Client: The target is deoxyuridine 5'-triphosphate nucleotidohydrolase from flowering plants (Mesangiospermae): MAANGATENGSPGIQEPSLKVPKLSENGAAVDHHHLPLLKVKKLSQNAVLPSRASHLSAGYDLSSAAEGNVPARGKALIPTDLSIAIPEGTYARIAPRSGLAWKHSIDVGAGVIDADYRGPVGVILFNHSDVDFEVKPGDRIAQMIIERIMTPYVVEVGDLDSTVRGAGGFGSTGV

The starting nanobody, numbered sequentially, is: EVQLVESGGGLVQAGGSLRLSCVASGITVEDSWLAWYRQPPGNERDWVATIWKEKLFYADSVKGRFTVSRDNAKNTLYLQMNSLEPEDTATYYCWDFINGIWGQGTLVTVSS

A model of the two together, with the target as the first chain:
């Protein structure tokens, strides 16, 4: 929730990616996929750390704390990243737990939906399911961010739904 | 129930100043992650400023001209707007990140 501004933003500034496919065009099959999406990031303070992936196949971008903090035992805290982001249209950003923190320290992430038009500061809600306080230092990687493609279809109210084989026993559906 | 009520909007000449208020109930502004947004006529809402504890963040378009503050005793968030420009004309909203609650908005019109 706190990690998602949930409001539209009038920041248009999207530019074409400058990345090039290094393929040959001679007798080799040349594939030109130059319109790679960008994760645009603005640091809002000098303590902000740019998101990074641990490897080129990692799904998540590490998010780092921009502040000293503490997630109380059995409690929660809102941790600032001091980042603003612009993600590709047709996606949202999801803040997810880091597996090491979840397993070793019982650190979980709350909320975590960042809409594509949000330009305010990104924050991370951490829950601590243990009996031991969890200390946060500036620069600590406290979560990860995953950019996910989504559909947002128009909502239509209907009086009935199509039957399925699995349904509640067939067309007209409501079994018991 | 969380409620946010903005006030203080009005007509002001370019170069002038105005202070907006956002009175909160159901939350404590001191402990909250709150923001100001604005919606220019015919446009989408734009982020203006955010306050969380001692951290203050401002959109580039308002840095140096706008200041966010709060009065914990009155449970009120403020937006002091100085050196106003016609481009600042908008409905200004208070936003609570945690509860996902908007105020009703207060209109600011800056005339040239």

Consultant: All structures and binding effects here are computed predictions, not measurements.

Client: The first candidate has tyrosine in place of the binder's Lys55 and phenylalanine in place of Asn99. Lys55, in CDR2, lies against target Pro80 and forms a salt bridge with Asp82, while Asn99, in CDR3, has no steady contact. Would it bind more strongly or more weakly?

Consultant: More weakly, by prediction, and no reliable binding pose emerges. Tyrosine lacks the charge to pair with Asp82, which may matter, though either substitution could be responsible.

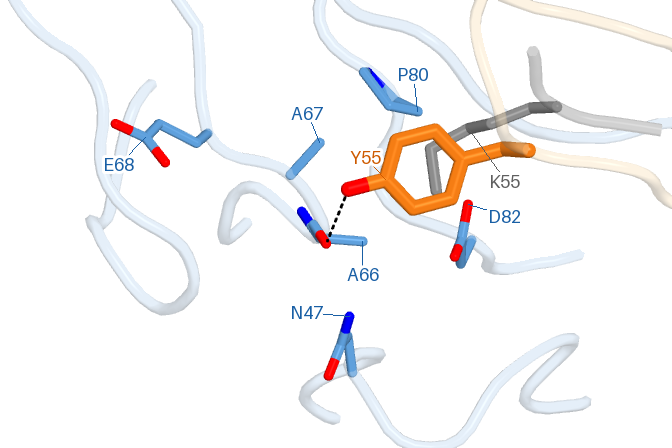
Tyrosine in place of Lys55 near target Pro80 and Asp82, with the old side chain gray, the new one orange and target residues blue. In every panel, a dashed line is a polar contact in that particular model; the text counts only contacts that most of the models share.

Client: Back on the starting design, take tyrosine in place of Trp33 and threonine in place of Trp52. Trp33, in CDR1, rests on target Leu78, Pro121 and Gly123, and Trp52, in CDR2, on Leu78 and Pro80. Which way does binding move?

Consultant: Downward: predicted binding deteriorates, and the pose is uncertain. Shrinking both large rings probably leaves this nonpolar patch poorly covered.

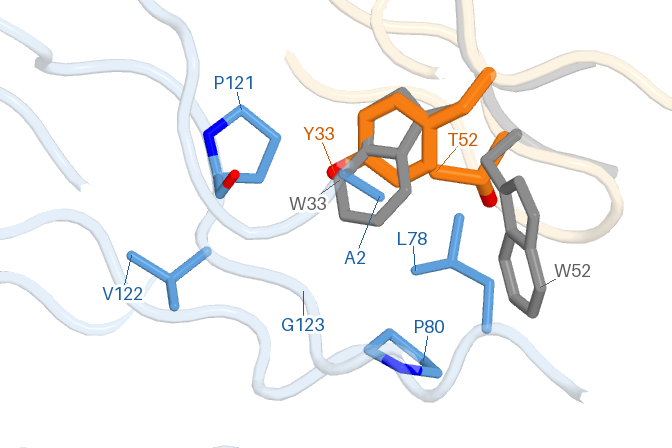
Tyrosine in place of Trp33 and threonine in place of Trp52, overlaid on the earlier pose near target Leu78, Pro80 and Pro121.

Client: Does asparagine in place of Thr50, with glutamine in place of Lys55, hurt or help? Thr50, in CDR2, touches target Pro121, and Lys55 pairs with Asp82.

Consultant: It is predicted to hurt, leaving no dependable pose. Glutamine is long and polar but neutral, so the missing salt bridge is again a suspect, although asparagine may contribute.

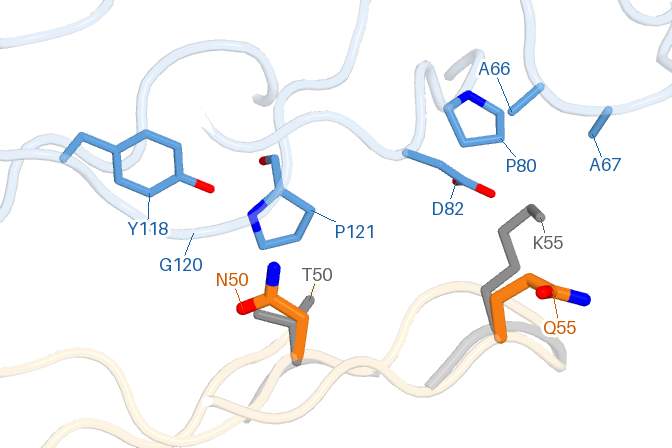
Asparagine in place of Thr50 and glutamine in place of Lys55, overlaid on the earlier pose near target Asp82 and Pro121.

Client: Next comes glutamate in place of Phe57 and tryptophan in place of Ile98. Phe57, in CDR2, sits against target Leu44, Asp82 and Pro121, while Ile98, in CDR3, grazes Met1 and Ile125. Stronger or weaker?

Consultant: Weaker, it seems, and the model cannot place the binder with confidence. Glutamate removes a ring and would bring negative charge close to Asp82, a plausible penalty that cannot be separated from the tryptophan's effect.

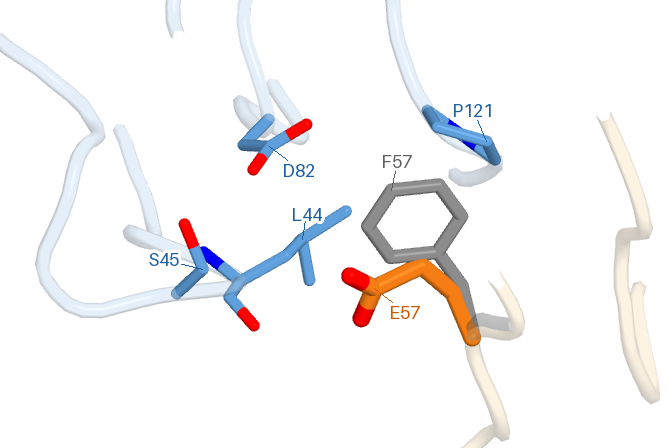
Glutamate in place of Phe57, overlaid on the earlier pose near target Leu44, Asp82 and Pro121.

Client: What is the direction with isoleucine in place of Lys55 and alanine in place of Phe57, both of which contact target Asp82?

Consultant: Downward in the prediction, with no trustworthy pose. The pair gives up a positive charge and a broad packing surface together, and either loss could explain it.

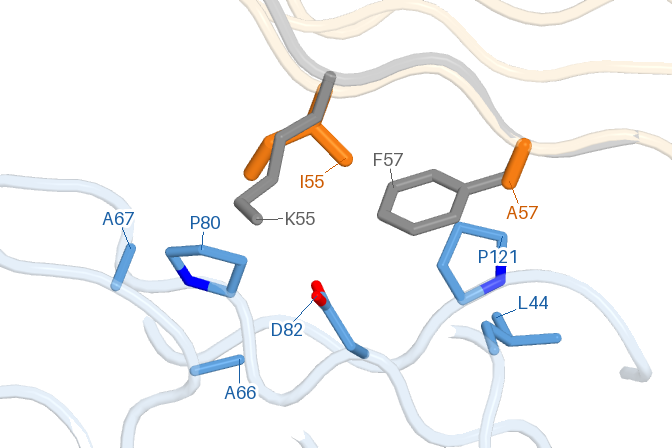
Isoleucine in place of Lys55 and alanine in place of Phe57, overlaid on the earlier pose near target Leu44, Pro80 and Asp82.

Client: Consider isoleucine in place of Thr50, which touches target Pro121, and aspartate in place of Asn99, which has no stable partner. Does that hurt or help?

Consultant: It is expected to hurt, and the binding arrangement is unresolved. The known contacts do not explain why. The starting sequence remains the working design.

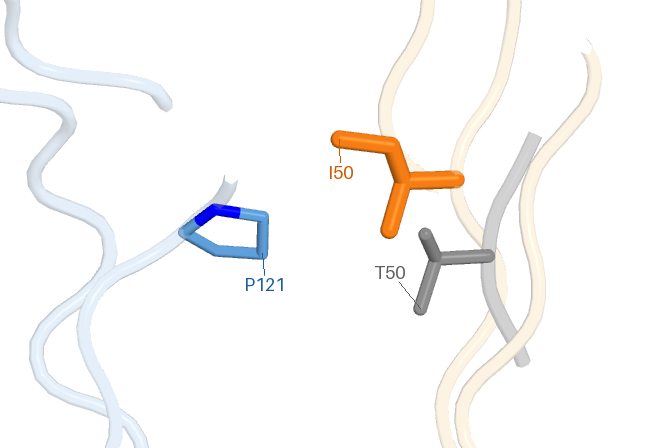
Isoleucine in place of Thr50 beside target Pro121.

Client: Would tyrosine in place of Phe57, the ring against target Leu44, Asp82 and Pro121, make a stronger or a weaker candidate?

Consultant: Stronger, the prediction suggests. Tyrosine keeps all three contacts and adds a hydrogen bond to Asp82. Its hydroxyl likely satisfies the acidic group at the edge of the patch without sacrificing ring packing. Tyr57 enters the working design.

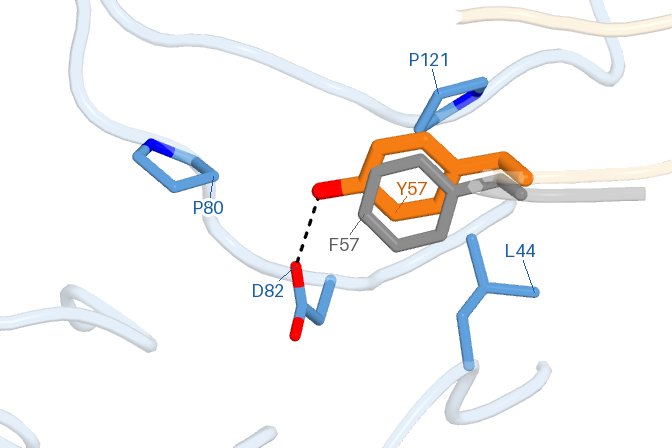
Tyrosine in place of Phe57 among target Leu44, Pro80, Asp82 and Pro121.

Client: In that design, Trp52 touches target Leu78 and Pro80 and hydrogen-bonds to the Leu78 backbone. Which way does binding go with tyrosine in place of Trp52?

Consultant: There is little predicted change either way. The pose shifts and the Pro80 contact disappears, but tyrosine keeps both the packing and the backbone bond at Leu78, which may be what matters most. The working design keeps Trp52.

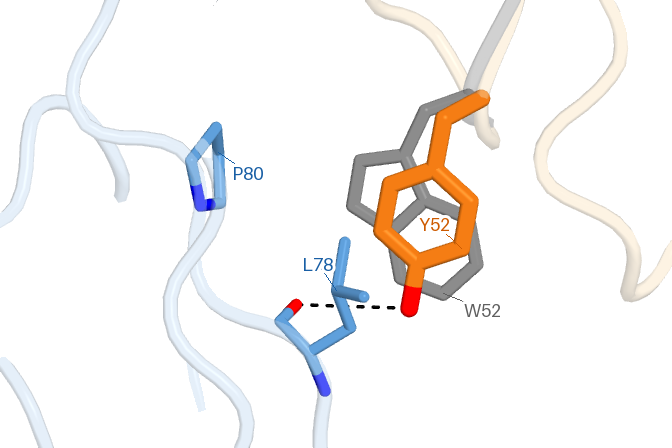
Tyrosine in place of Trp52 beside target Leu78 and Pro80.

Client: Phe97, in CDR3, lies against target Leu78 and Ile125 in the working design. Does glutamine in place of Phe97 hurt or help?

Consultant: It helps, as modelled. The binder repositions, and glutamine both leans on target Tyr118 and hydrogen-bonds to it. A specific polar partner may be worth more here than the former nonpolar contacts. Gln97 is carried forward.

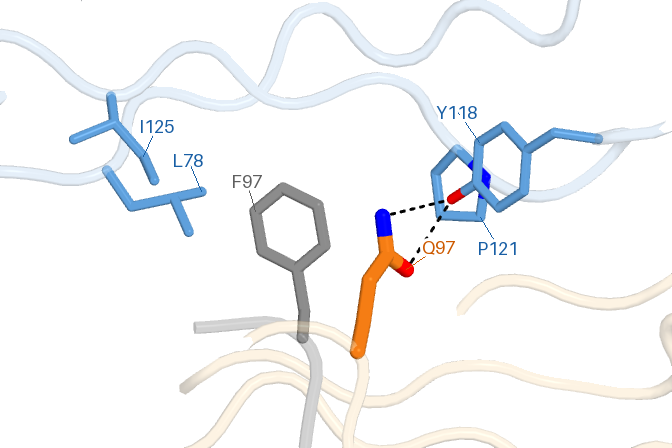
Glutamine in place of Phe97 near target Leu78, Tyr118 and Ile125.

Client: Now take histidine in place of Thr50 and leucine in place of Ile98. Thr50 touches target Pro121, and Ile98 only brushes Leu78 and Ile125. Stronger or weaker?

Consultant: Stronger, by prediction. The pose adjusts, histidine keeps the Pro121 contact, and leucine settles against Met1 and Leu78. Leucine's different branching may fit better, or histidine's ring may suit the proline, but neither can take the credit alone. Both join the working design.

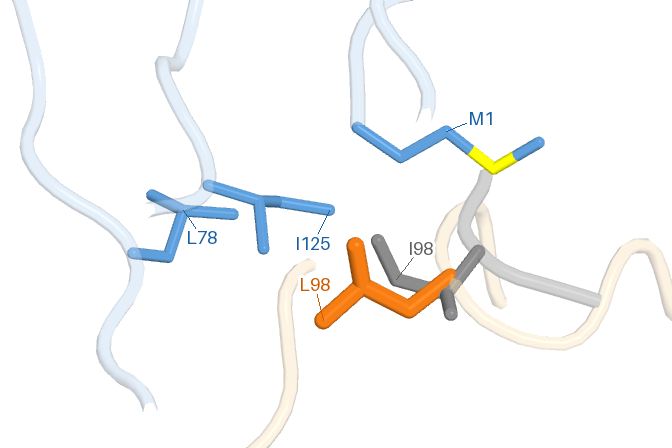
Leucine in place of Ile98 near target Met1, Leu78 and Ile125.

Client: What direction follows from asparagine in place of Asp31 and alanine in place of Tyr57? Asp31, in CDR1, has no lasting contact, while Tyr57 touches target Leu44 and Pro121 and bonds to Asp82.

Consultant: Sharply downward in the prediction, without a credible pose. Losing both the ring and its hydroxyl is the likelier cause, though the two substitutions are not separated.

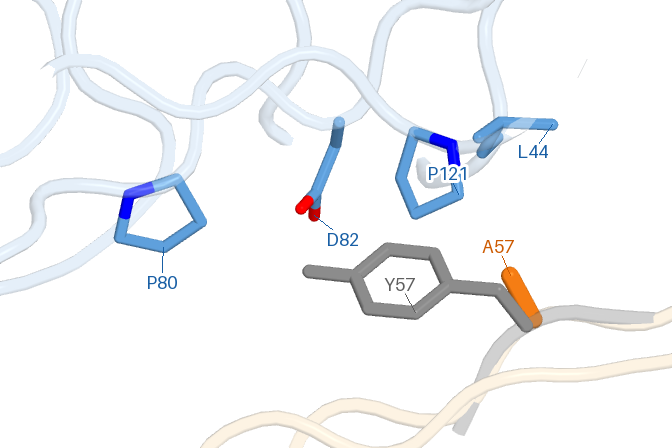
Alanine in place of Tyr57, overlaid on the earlier pose near target Leu44, Asp82 and Pro121.

Client: Does phenylalanine in place of Trp33, which spans target Leu78, Pro121 and Gly123, hurt or help?

Consultant: It hurts predicted binding badly. Phenylalanine reaches only Leu78, and the pose moves. The binder's Gln97 also loses its hold on Tyr118, and Leu98 its contact with Leu78. Tryptophan's larger double ring seems to seat the binder so that CDR3 can engage too.

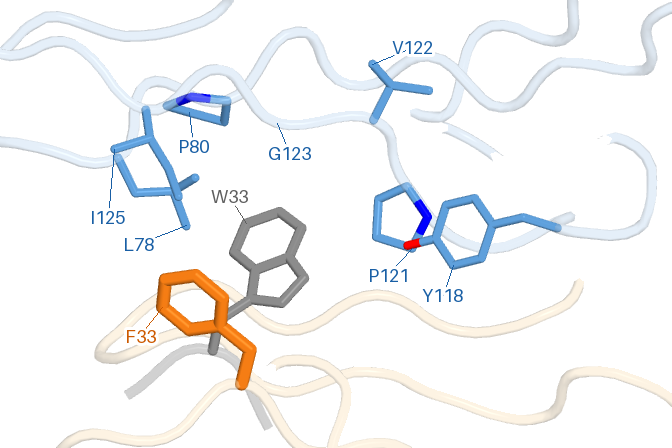
Phenylalanine in place of Trp33 near target Leu78, Tyr118, Pro121 and Gly123.

Client: Take isoleucine in place of Lys55 on its own. The lysine rests on target Pro80 and pairs with Asp82. Stronger or weaker?

Consultant: Much weaker, it appears from the model. Isoleucine still touches Pro80, but the salt bridge is gone and the binder shifts. Its framework Trp47 loses target Arg119, and Leu98 loses Leu78. Nonpolar contact apparently cannot replace the charge, which fits the earlier candidates lacking this lysine.

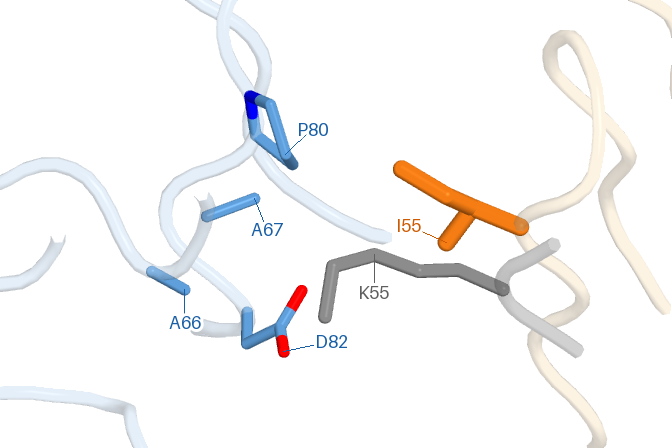
Isoleucine in place of Lys55 near target Pro80 and Asp82.

Client: In the present working design, Trp52 contacts only target Leu78. Which way does tyrosine in place of Trp52 move binding here?

Consultant: Neither way appreciably, by prediction. Tyrosine keeps the packing and adds a hydrogen bond to the Leu78 backbone, which perhaps offsets its smaller surface. Trp52 stays.

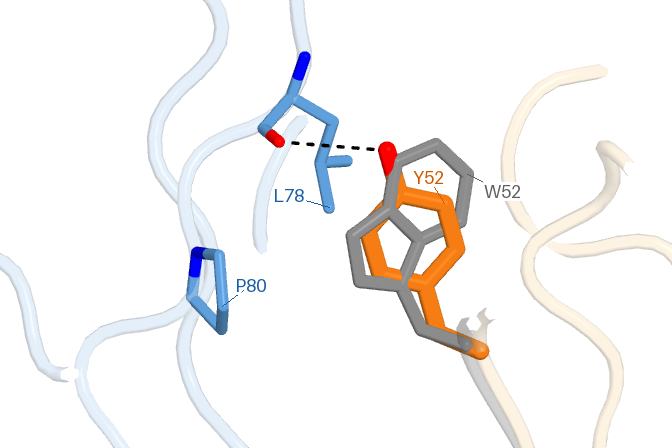
Tyrosine in place of Trp52 next to target Leu78 and Pro80.

Client: And does glutamate in place of Trp52, at that same Leu78 contact, hurt or help?

Consultant: It is predicted to hurt greatly, and no convincing pose remains. A charged carboxylate is poorly suited to covering leucine. Since tyrosine is tolerated, the position probably wants an aromatic face.

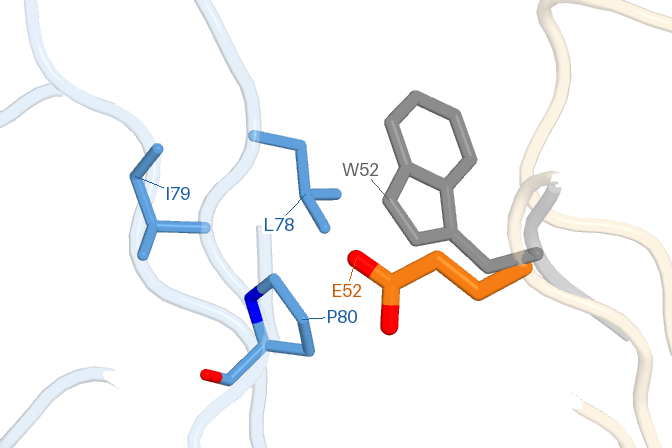
Glutamate in place of Trp52, overlaid on the earlier pose near target Leu78, Ile79 and Pro80.

Client: Next is tyrosine in place of His50, which touches target Pro121, with methionine in place of Trp95, a CDR3 residue that now has no consistent contact. Stronger or weaker?

Consultant: Far weaker, as computed, with the pose in doubt. Tyrosine may be too large beside Pro121, or Trp95 may support the binder's own structure. The contacts cannot decide between these.

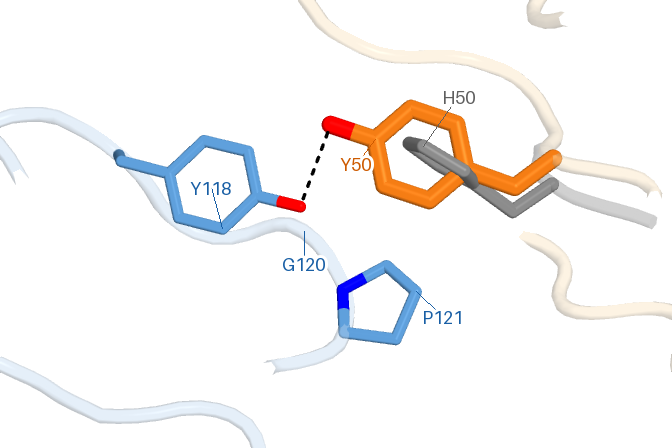
Tyrosine in place of His50 near target Tyr118, Gly120 and Pro121.

Client: What direction do you expect with alanine in place of Tyr57 and leucine in place of Gln97? The old residues touch and hydrogen-bond to target Asp82 and Tyr118, respectively.

Consultant: Steeply downward, with no reliable predicted pose. Neither new side chain can form a hydrogen bond, and alanine also gives up the ring, so two anchors probably fail together.

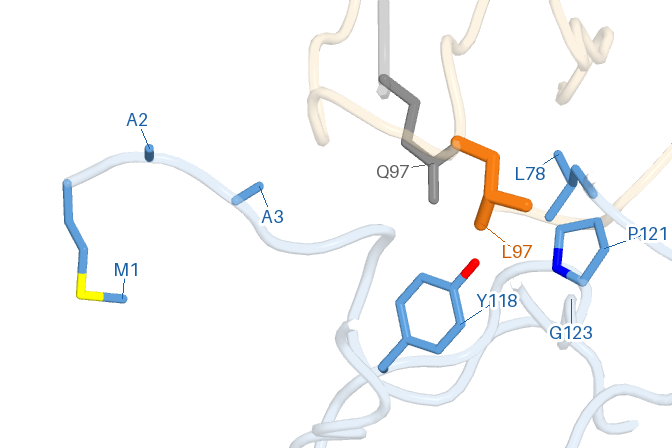
Leucine in place of Gln97 near target Leu78, Tyr118 and Pro121.

Client: Does isoleucine in place of His50, with tyrosine in place of Leu98, hurt or help? His50 meets target Pro121, and Leu98 meets Met1 and Leu78.

Consultant: It hurts considerably in the prediction, and the binder's placement is uncertain. Isoleucine may fit poorly at 50, or a bulky ring at 98. Each echoes an earlier weakened candidate, but neither appears alone.

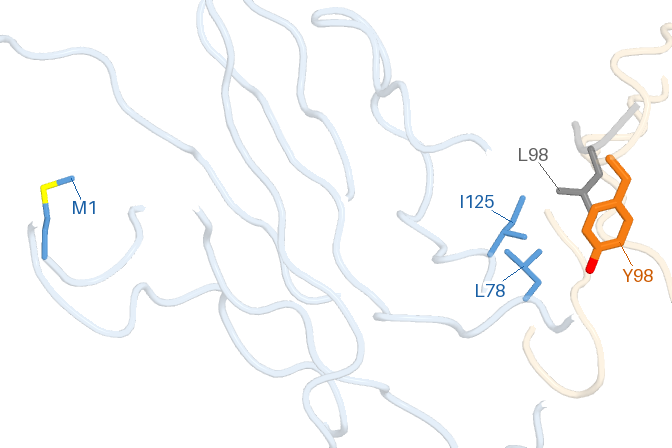
Tyrosine in place of Leu98 near target Met1, Leu78 and Ile125.

Client: Which design is best overall?

Consultant: The working design with His50, Tyr57, Gln97 and Leu98. It is predicted to bind far better than the start, and its interface is modelled with confidence: EVQLVESGGGLVQAGGSLRLSCVASGITVEDSWLAWYRQPPGNERDWVAHIWKEKLYYADSVKGRFTVSRDNAKNTLYLQMNSLEPEDTATYYCWDQLNGIWGQGTLVTVSS

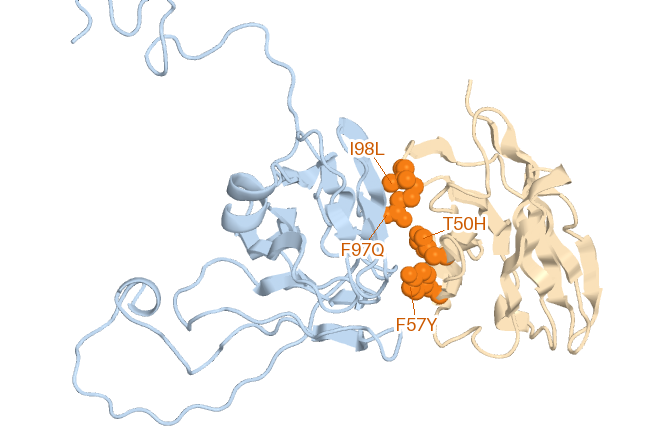
The final complex, with the target pale blue, the binder pale orange and side chains that differ from the start as orange spheres.

Client: What does this target want from a binder?

Consultant: The predictions favor broad aromatic cover over the target's Leu78 strand and Pro121 loop, with polar anchors around it. That means tryptophan at binder position 33 and tryptophan or tyrosine at 52. Target Asp82 is best served by both a positive lysine at 55 and a hydrogen-bonding tyrosine at 57, and target Tyr118 by glutamine at 97. Histidine at 50 and leucine at 98 are favored as a pair. In the framework, Trp47 lies along target Arg119 to Pro121, and Asp60 forms a salt bridge with target Lys42, though neither binder residue is varied.

The predictions argue most clearly against a smaller ring at 33, an acid at 52 and losing the charge at 55. On evidence from paired substitutions only, they also discourage alanine or glutamate at 57, isoleucine, asparagine or tyrosine at 50, and bulky aromatics at 98.